# Reshaping a nanobody against an archaeal glycine cleavage H protein

The target is a probable glycine cleavage system H protein from unclassified Theionarchaea, and the sequence used here may be just one domain of it.

Target sequence: MKISDFEMPEGLYYSESYAWVKREGDLVRIGVIDFAVKLAGKIEYVDLPLYGEHFEKDEIFGTVESGKWVGEMIMPVSGEIADTNTPLLKNPSLVYDDPYGEGWLIVVNPDNMDDVSLLMSNPEEIKAWLKKEIKAAEKVKK

The site combines a largely hydrophobic helical surface with the exposed edge of a strand. The binder is a 114-residue nanobody, numbered sequentially rather than by an antibody scheme.

Starting nanobody: QVQLVESGGGLVQAGGSLRLSCAASGSILRRNSVGWYRQAPGKQRELVAAILLRIFTGYADSVKGRFTLSRDNAKNTVYLQMNSLKPEDTAVYYCNVQDTGDYWGQGTQVTVSS

On the target, the helices supply Phe35, Ala36, Leu39 and Ala40, along with Glu133, Ala136, Ala137 and Val140. Strands carry Tyr18 and Val70 through Glu72, and loops add Glu16 and Trp69. The nanobody meets this surface mainly through CDR2, from Leu52 to Thr57, while its CDR3 reaches target Lys139 and Val140.

All structures and binding effects described here are computed predictions, not experimental measurements. Each step makes one or two swaps in the baseline, meaning the best nanobody so far.

## Step 1: Arg30Lys/Leu53Ile

Per the model, Arg30Lys/Leu53Ile probably impairs recognition of the target. In the baseline, Arg30 of CDR1 has no lasting partner, while Leu53 rests against target Tyr18, Phe35 and Leu39. Isoleucine branches closer to the backbone and may fit that surface less well. The variant cannot be placed reliably, however, and the two swaps cannot be separated. Neither is kept.

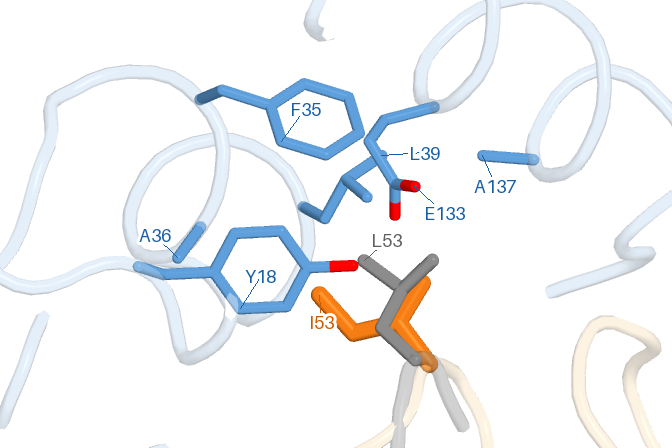
Leu53Ile near target Tyr18, Phe35 and Leu39, with the old side chain in gray, the new one in orange and target residues in blue. In every panel, a dashed line is a polar contact in that particular model; only those that persist from model to model count as bonds in the text.

## Step 2: Ile55Val

Judged against the baseline, the Ile55Val variant's predicted hold on the target is neither firmer nor looser. Valine keeps the contact with target Tyr18 and the main-chain hydrogen bond to Glu72, and also touches Ser17. The nanobody shifts, moving its Leu53 from target Phe35 and Leu39 to Ala136 and Ala137. Both residues at 55 are beta-branched and suit an extended backbone, which may explain the tolerance. The baseline keeps isoleucine.

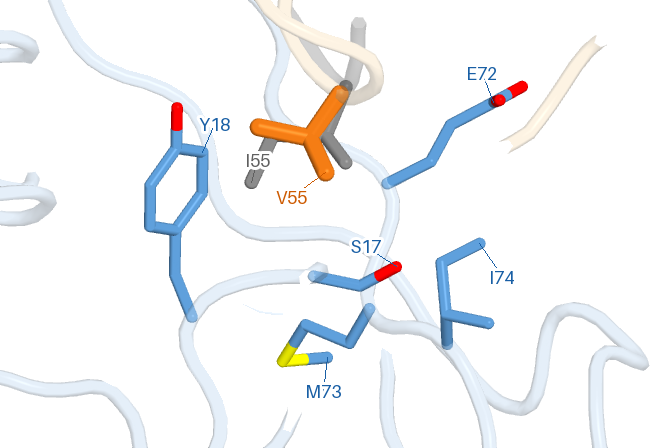
Ile55Val beside target Ser17, Tyr18 and Glu72.

## Step 3: Arg30Pro/Tyr59Asp

Per the model, Arg30Pro/Tyr59Asp probably lowers affinity for the target. Binder Tyr59, in CDR2, only grazes target Lys68, and binder Arg30 has no stable contact to lose. Proline could constrain CDR1, or aspartate could be unwelcome near this acidic protein, but without a dependable model of the complex these are guesses. The baseline stands.

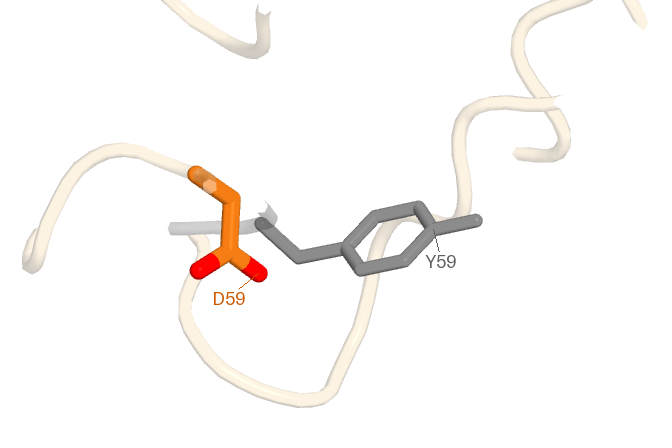
Tyr59Asp, with no target residue near enough to be drawn.

## Step 4: Arg30Gly/Ile55Val

My read on the prediction for Arg30Gly/Ile55Val is that there is probably no real difference in affinity. Binder Val55 behaves as in step 2, the nanobody again shifts, and its Gly30 makes no persistent contact. Since the valine alone is also neutral, the arginine side chain appears dispensable. Neither swap is carried forward.

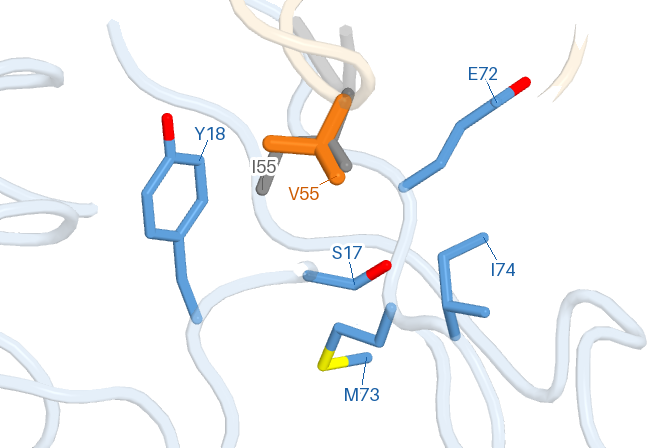
Ile55Val with target Ser17, Tyr18, Glu72, Met73 and Ile74.

## Step 5: Arg54Tyr

Relative to the baseline, Arg54Tyr is predicted to weaken the association with the target. Binder Arg54 forms a salt bridge with target Glu133 and a hydrogen bond to the backbone of target Glu16. Tyrosine has neither the positive charge nor the flexible reach of arginine. The variant's placement is uncertain, but loss of these polar links is the likely cause. Arginine stays.

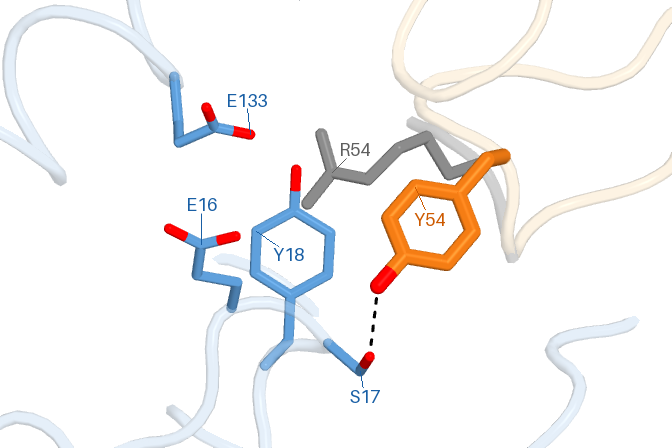
Arg54Tyr among target Glu16, Ser17, Tyr18 and Glu133.

## Step 6: Arg30Trp/Gly58Tyr

Should Arg30Trp/Gly58Tyr be made, recognition of the target is expected to continue essentially unaltered. The new tryptophan lies against target Glu16 and Ser17, and the new tyrosine leans on target Trp69, which the glycine only brushed. The nanobody also moves: its Leu53 trades target Phe35 and Leu39 for Ala136 and Ala137, and its Phe56 leaves target Gly71. Gains at the rim may be offset by losses in the centre. The baseline is unchanged.

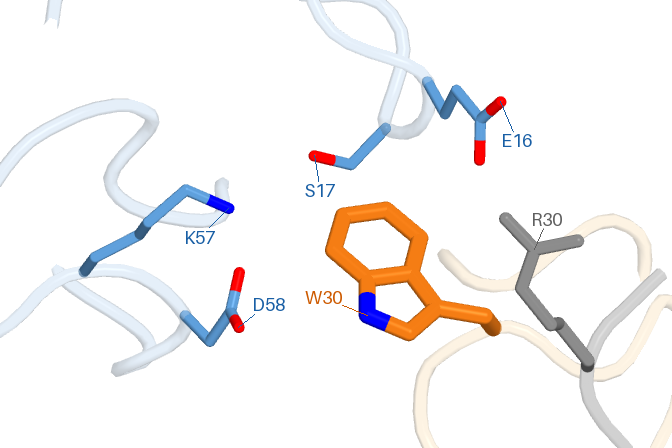
Arg30Trp near target Glu16, Ser17, Lys57 and Asp58.

## Step 7: Leu52Val/Thr57Phe

Per the model, Leu52Val/Thr57Phe probably enhances recognition of the target. Binder Phe57 preserves threonine's main-chain hydrogen bond to target Val70 and adds packing against Glu72, whose side-chain carbons can support a ring. The shorter binder Val52 gives up target Leu39 but retains Trp69 and Val140.

Nearby, binder Phe56 picks up target Leu39 and binder Leu53 adds target Ala136 and Ala137, while Gln98 in CDR3 loses its hydrogen bonds to the target backbone. Better CDR2 packing seems to outweigh that loss, though neither swap can be credited alone. Both enter the baseline.

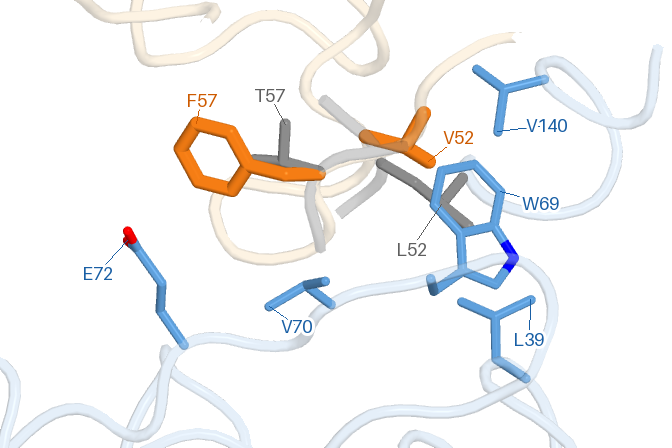
Leu52Val/Thr57Phe with target Leu39, Trp69, Val70, Glu72 and Val140.

## Step 8: Val52Leu/Gly58Ile

Judged against the baseline, the Val52Leu/Gly58Ile variant's modelled hold on the target is looser. The restored leucine touches target Trp69 and Val140 just as valine does, and the isoleucine also meets Trp69, but binder Leu53 loses target Leu39. Two enlarged side chains around the same tryptophan may push the loop slightly out of position. Both swaps are dropped.

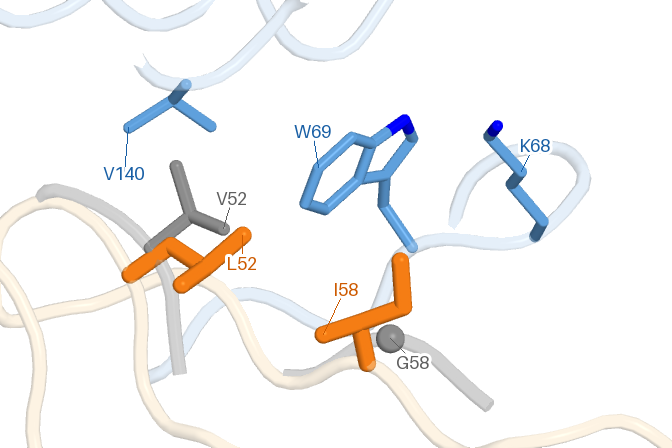
Val52Leu/Gly58Ile around target Lys68, Trp69 and Val140.

## Step 9: Leu53Met

Per the model, Leu53Met probably boosts affinity for the target. Methionine keeps leucine's contacts with target Tyr18, Leu39, Ala136 and Ala137, loses Phe35 and gains Glu133. As a lone swap, it accounts for the change. Its longer, unbranched chain plausibly follows the surface between the helices more closely than leucine can. Met53 joins the baseline.

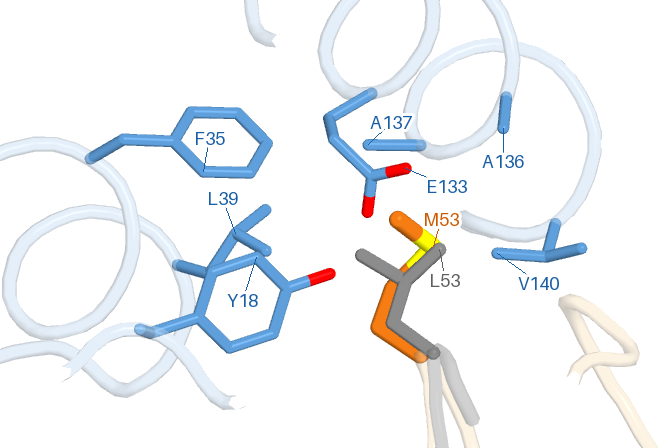
Leu53Met among target Tyr18, Phe35, Leu39, Glu133, Ala136 and Ala137.

## Step 10: Met53Phe

I read the prediction for Met53Phe as probably a large loss in affinity. Binder Met53 fits between target Tyr18 and the helices, whereas the phenylalanine variant yields no trustworthy bound arrangement. I suspect a broad, rigid ring cannot fit where a flexible chain does, however hydrophobic it is. Methionine is retained.

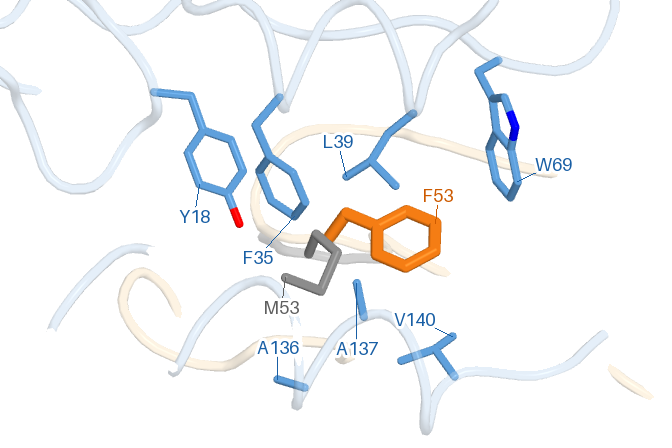
Met53Phe with target Tyr18, Phe35, Leu39, Trp69 and Val140.

## Step 11: Ala50Gln/Asp102Ser

Relative to the baseline, Ala50Gln/Asp102Ser is predicted to strengthen the association with the target. At the start of CDR2, glutamine reaches target Trp69, where alanine has no consistent contact. Position 102 in CDR3 stays out of the interface either way, although removing a negative charge could help against an acidic target. The new packing is the visible explanation, but the contributions are not separated. Both swaps are kept.

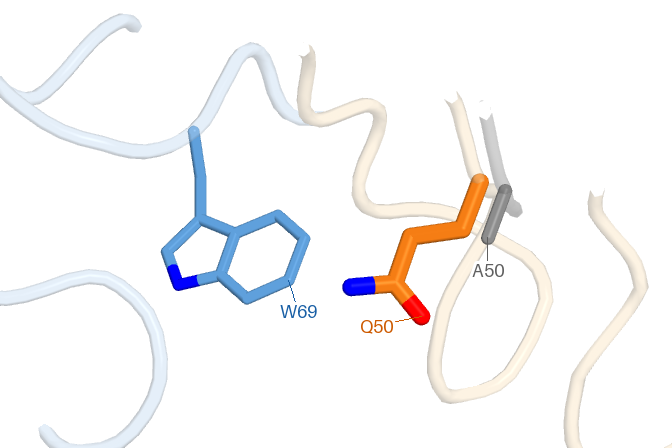
Ala50Gln beside target Trp69.

## Step 12: Met53Leu/Phe57Thr

Should Met53Leu/Phe57Thr be made, recognition of the target is expected to deteriorate sharply. Leucine loses target Leu39 and Glu133 while picking up Val140. Threonine keeps the main-chain bond to target Val70 but no longer covers Glu72. Binder Gln50 also comes off target Trp69, and binder Phe56 off target Gly71, suggesting that the CDR2 side chains help seat one another. The baseline keeps Met53 and Phe57.

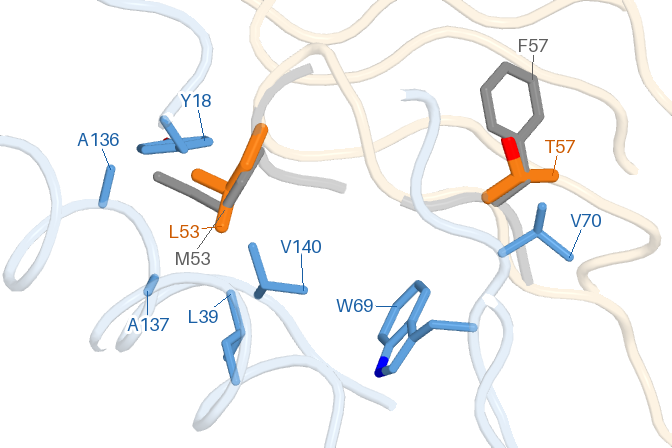
Met53Leu/Phe57Thr with target Tyr18, Leu39, Trp69, Val70 and Val140.

## Step 13: Ser33Asn/Gly101Arg

Per the model, Ser33Asn/Gly101Arg probably improves recognition of the target. Asn33 in CDR1 only skims target Val140, as serine does, and Arg101 in CDR3 finds no regular partner. The gains appear elsewhere: binder Met53 adds target Phe35 and Val140, and framework Lys64 hydrogen-bonds to the backbone of target Gly67. The effect may be indirect, through loop positioning or overall charge. The pair is carried forward.

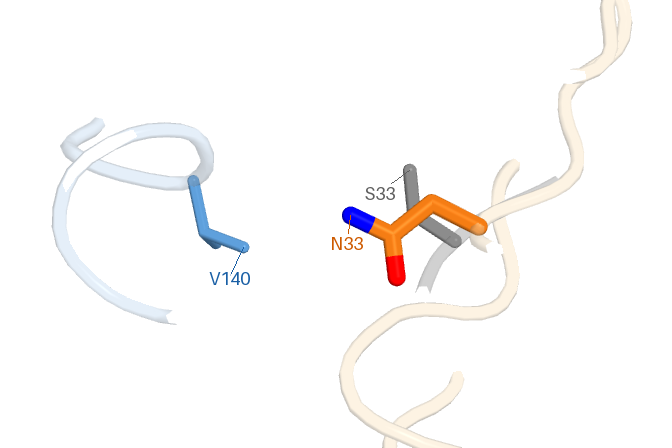
Ser33Asn near target Val140.

## Step 14: Phe56Ala/Gly58Ile

Judged against the baseline, the Phe56Ala/Gly58Ile variant's computed hold on the target is far looser. Binder Phe56 sits among target Ala36, Leu39, Ala40, Trp69 and Gly71, and alanine keeps only Trp69. The isoleucine touches that tryptophan too, but binder Gln50 loses it and binder Met53 loses target Leu39. Emptying a hydrophobic pocket is the likeliest cause, although Gly58Ile, also present in step 8, may contribute. Neither swap is kept.

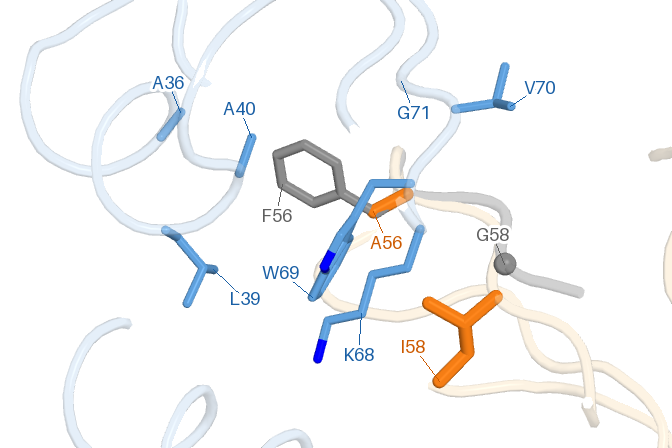
Phe56Ala/Gly58Ile with target Ala36, Leu39, Ala40, Trp69 and Gly71.

## Step 15: Arg54Asn/Gly58Ala

Per the model, Arg54Asn/Gly58Ala probably lowers affinity a great deal. In this baseline, Arg54 links target Glu16, Tyr18 and Glu133, and the short, neutral asparagine holds none of them. Binder Met53 also loses target Tyr18 and Phe35. The nanobody's Arg30 and Arg31 take up target Glu16 and Glu133 respectively, and its Ala58 meets target Trp69, but these contacts apparently cannot compensate. Together with step 5, this points to a need for arginine at position 54 itself. The baseline stands.

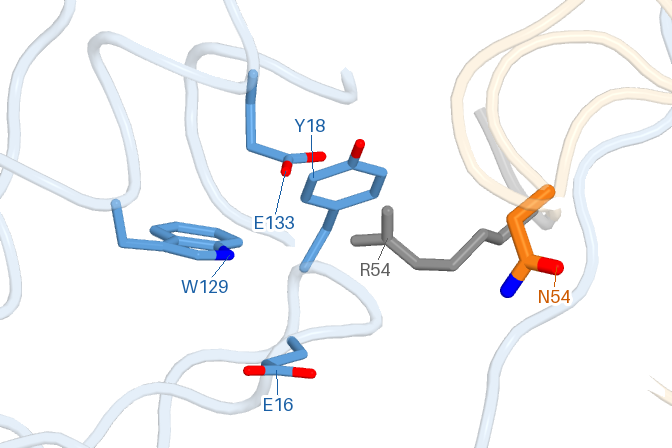
Arg54Asn near target Glu16, Tyr18, Trp129 and Glu133.

## Step 16: Arg30Ser/Tyr59Val

My read on the prediction for Arg30Ser/Tyr59Val is that it probably brings a gain in affinity. Neither binder position engages the target consistently before or after, so the contacts do not explain the result. Proline and aspartate at these same positions fare worse in step 3, on an earlier baseline, which hints that the choice of residue matters even without direct contact. Both swaps are adopted.

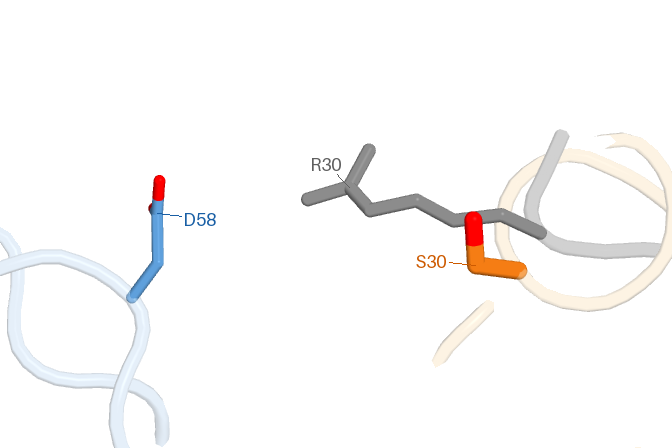
Arg30Ser near target Asp58.

## The resulting nanobody

The design from step 16 is the best overall and is predicted to bind far better than the starting nanobody. It carries Arg30Ser/Ser33Asn/Ala50Gln/Leu52Val/Leu53Met/Thr57Phe/Tyr59Val/Gly101Arg/Asp102Ser.

Final sequence: QVQLVESGGGLVQAGGSLRLSCAASGSILSRNNVGWYRQAPGKQRELVAQIVMRIFFGVADSVKGRFTLSRDNAKNTVYLQMNSLKPEDTAVYYCNVQDTRSYWGQGTQVTVSS

Its interface is modelled with confidence and is dominated by CDR2. The framework adds a hydrogen bond from Lys64 to the backbone of target Gly67 and a salt bridge from Arg71 to target Glu72.

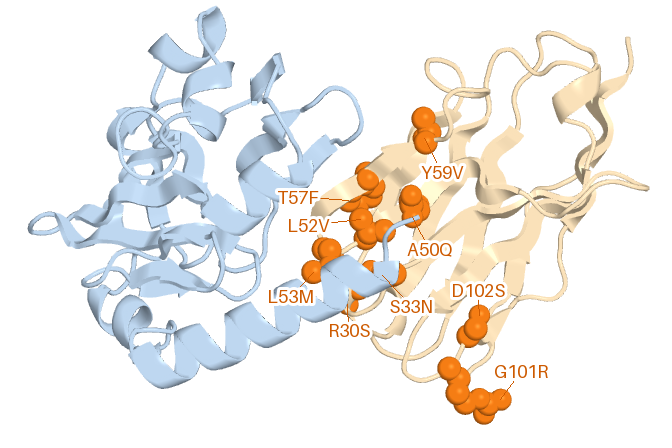
The whole final complex, with the target in pale blue, the binder in pale orange and side chains that differ from the start as orange spheres.

## What this target wants from a binder

The predictions favor a CDR2 that pairs with the target's strand edge while filling the hydrophobic surface beside it. Binder positions 55 and 57 make the main-chain bonds to target Glu72 and Val70. Isoleucine or valine serves at 55, and phenylalanine at 57 is favored in combination with valine at 52.

The clearest predicted preferences on the binder are a flexible methionine at 53 between the helices, an arginine at 54 bridging target Glu133 and the Glu16 backbone, and a phenylalanine at 56 between target Leu39 and Trp69. Around that tryptophan, the favored binder has Gln50, Val52 and Gly58. Positions 30, 33, 59, 101 and 102 leave room for variation, though their improvements all come from paired swaps.

The predictions argue against a phenyl ring at 53, an uncharged replacement at 54 and, probably, a small side chain at 56. No variant that enlarges binder Gly58 comes out ahead, and extra contacts at the rim do not appear worth disturbing the packing at the centre.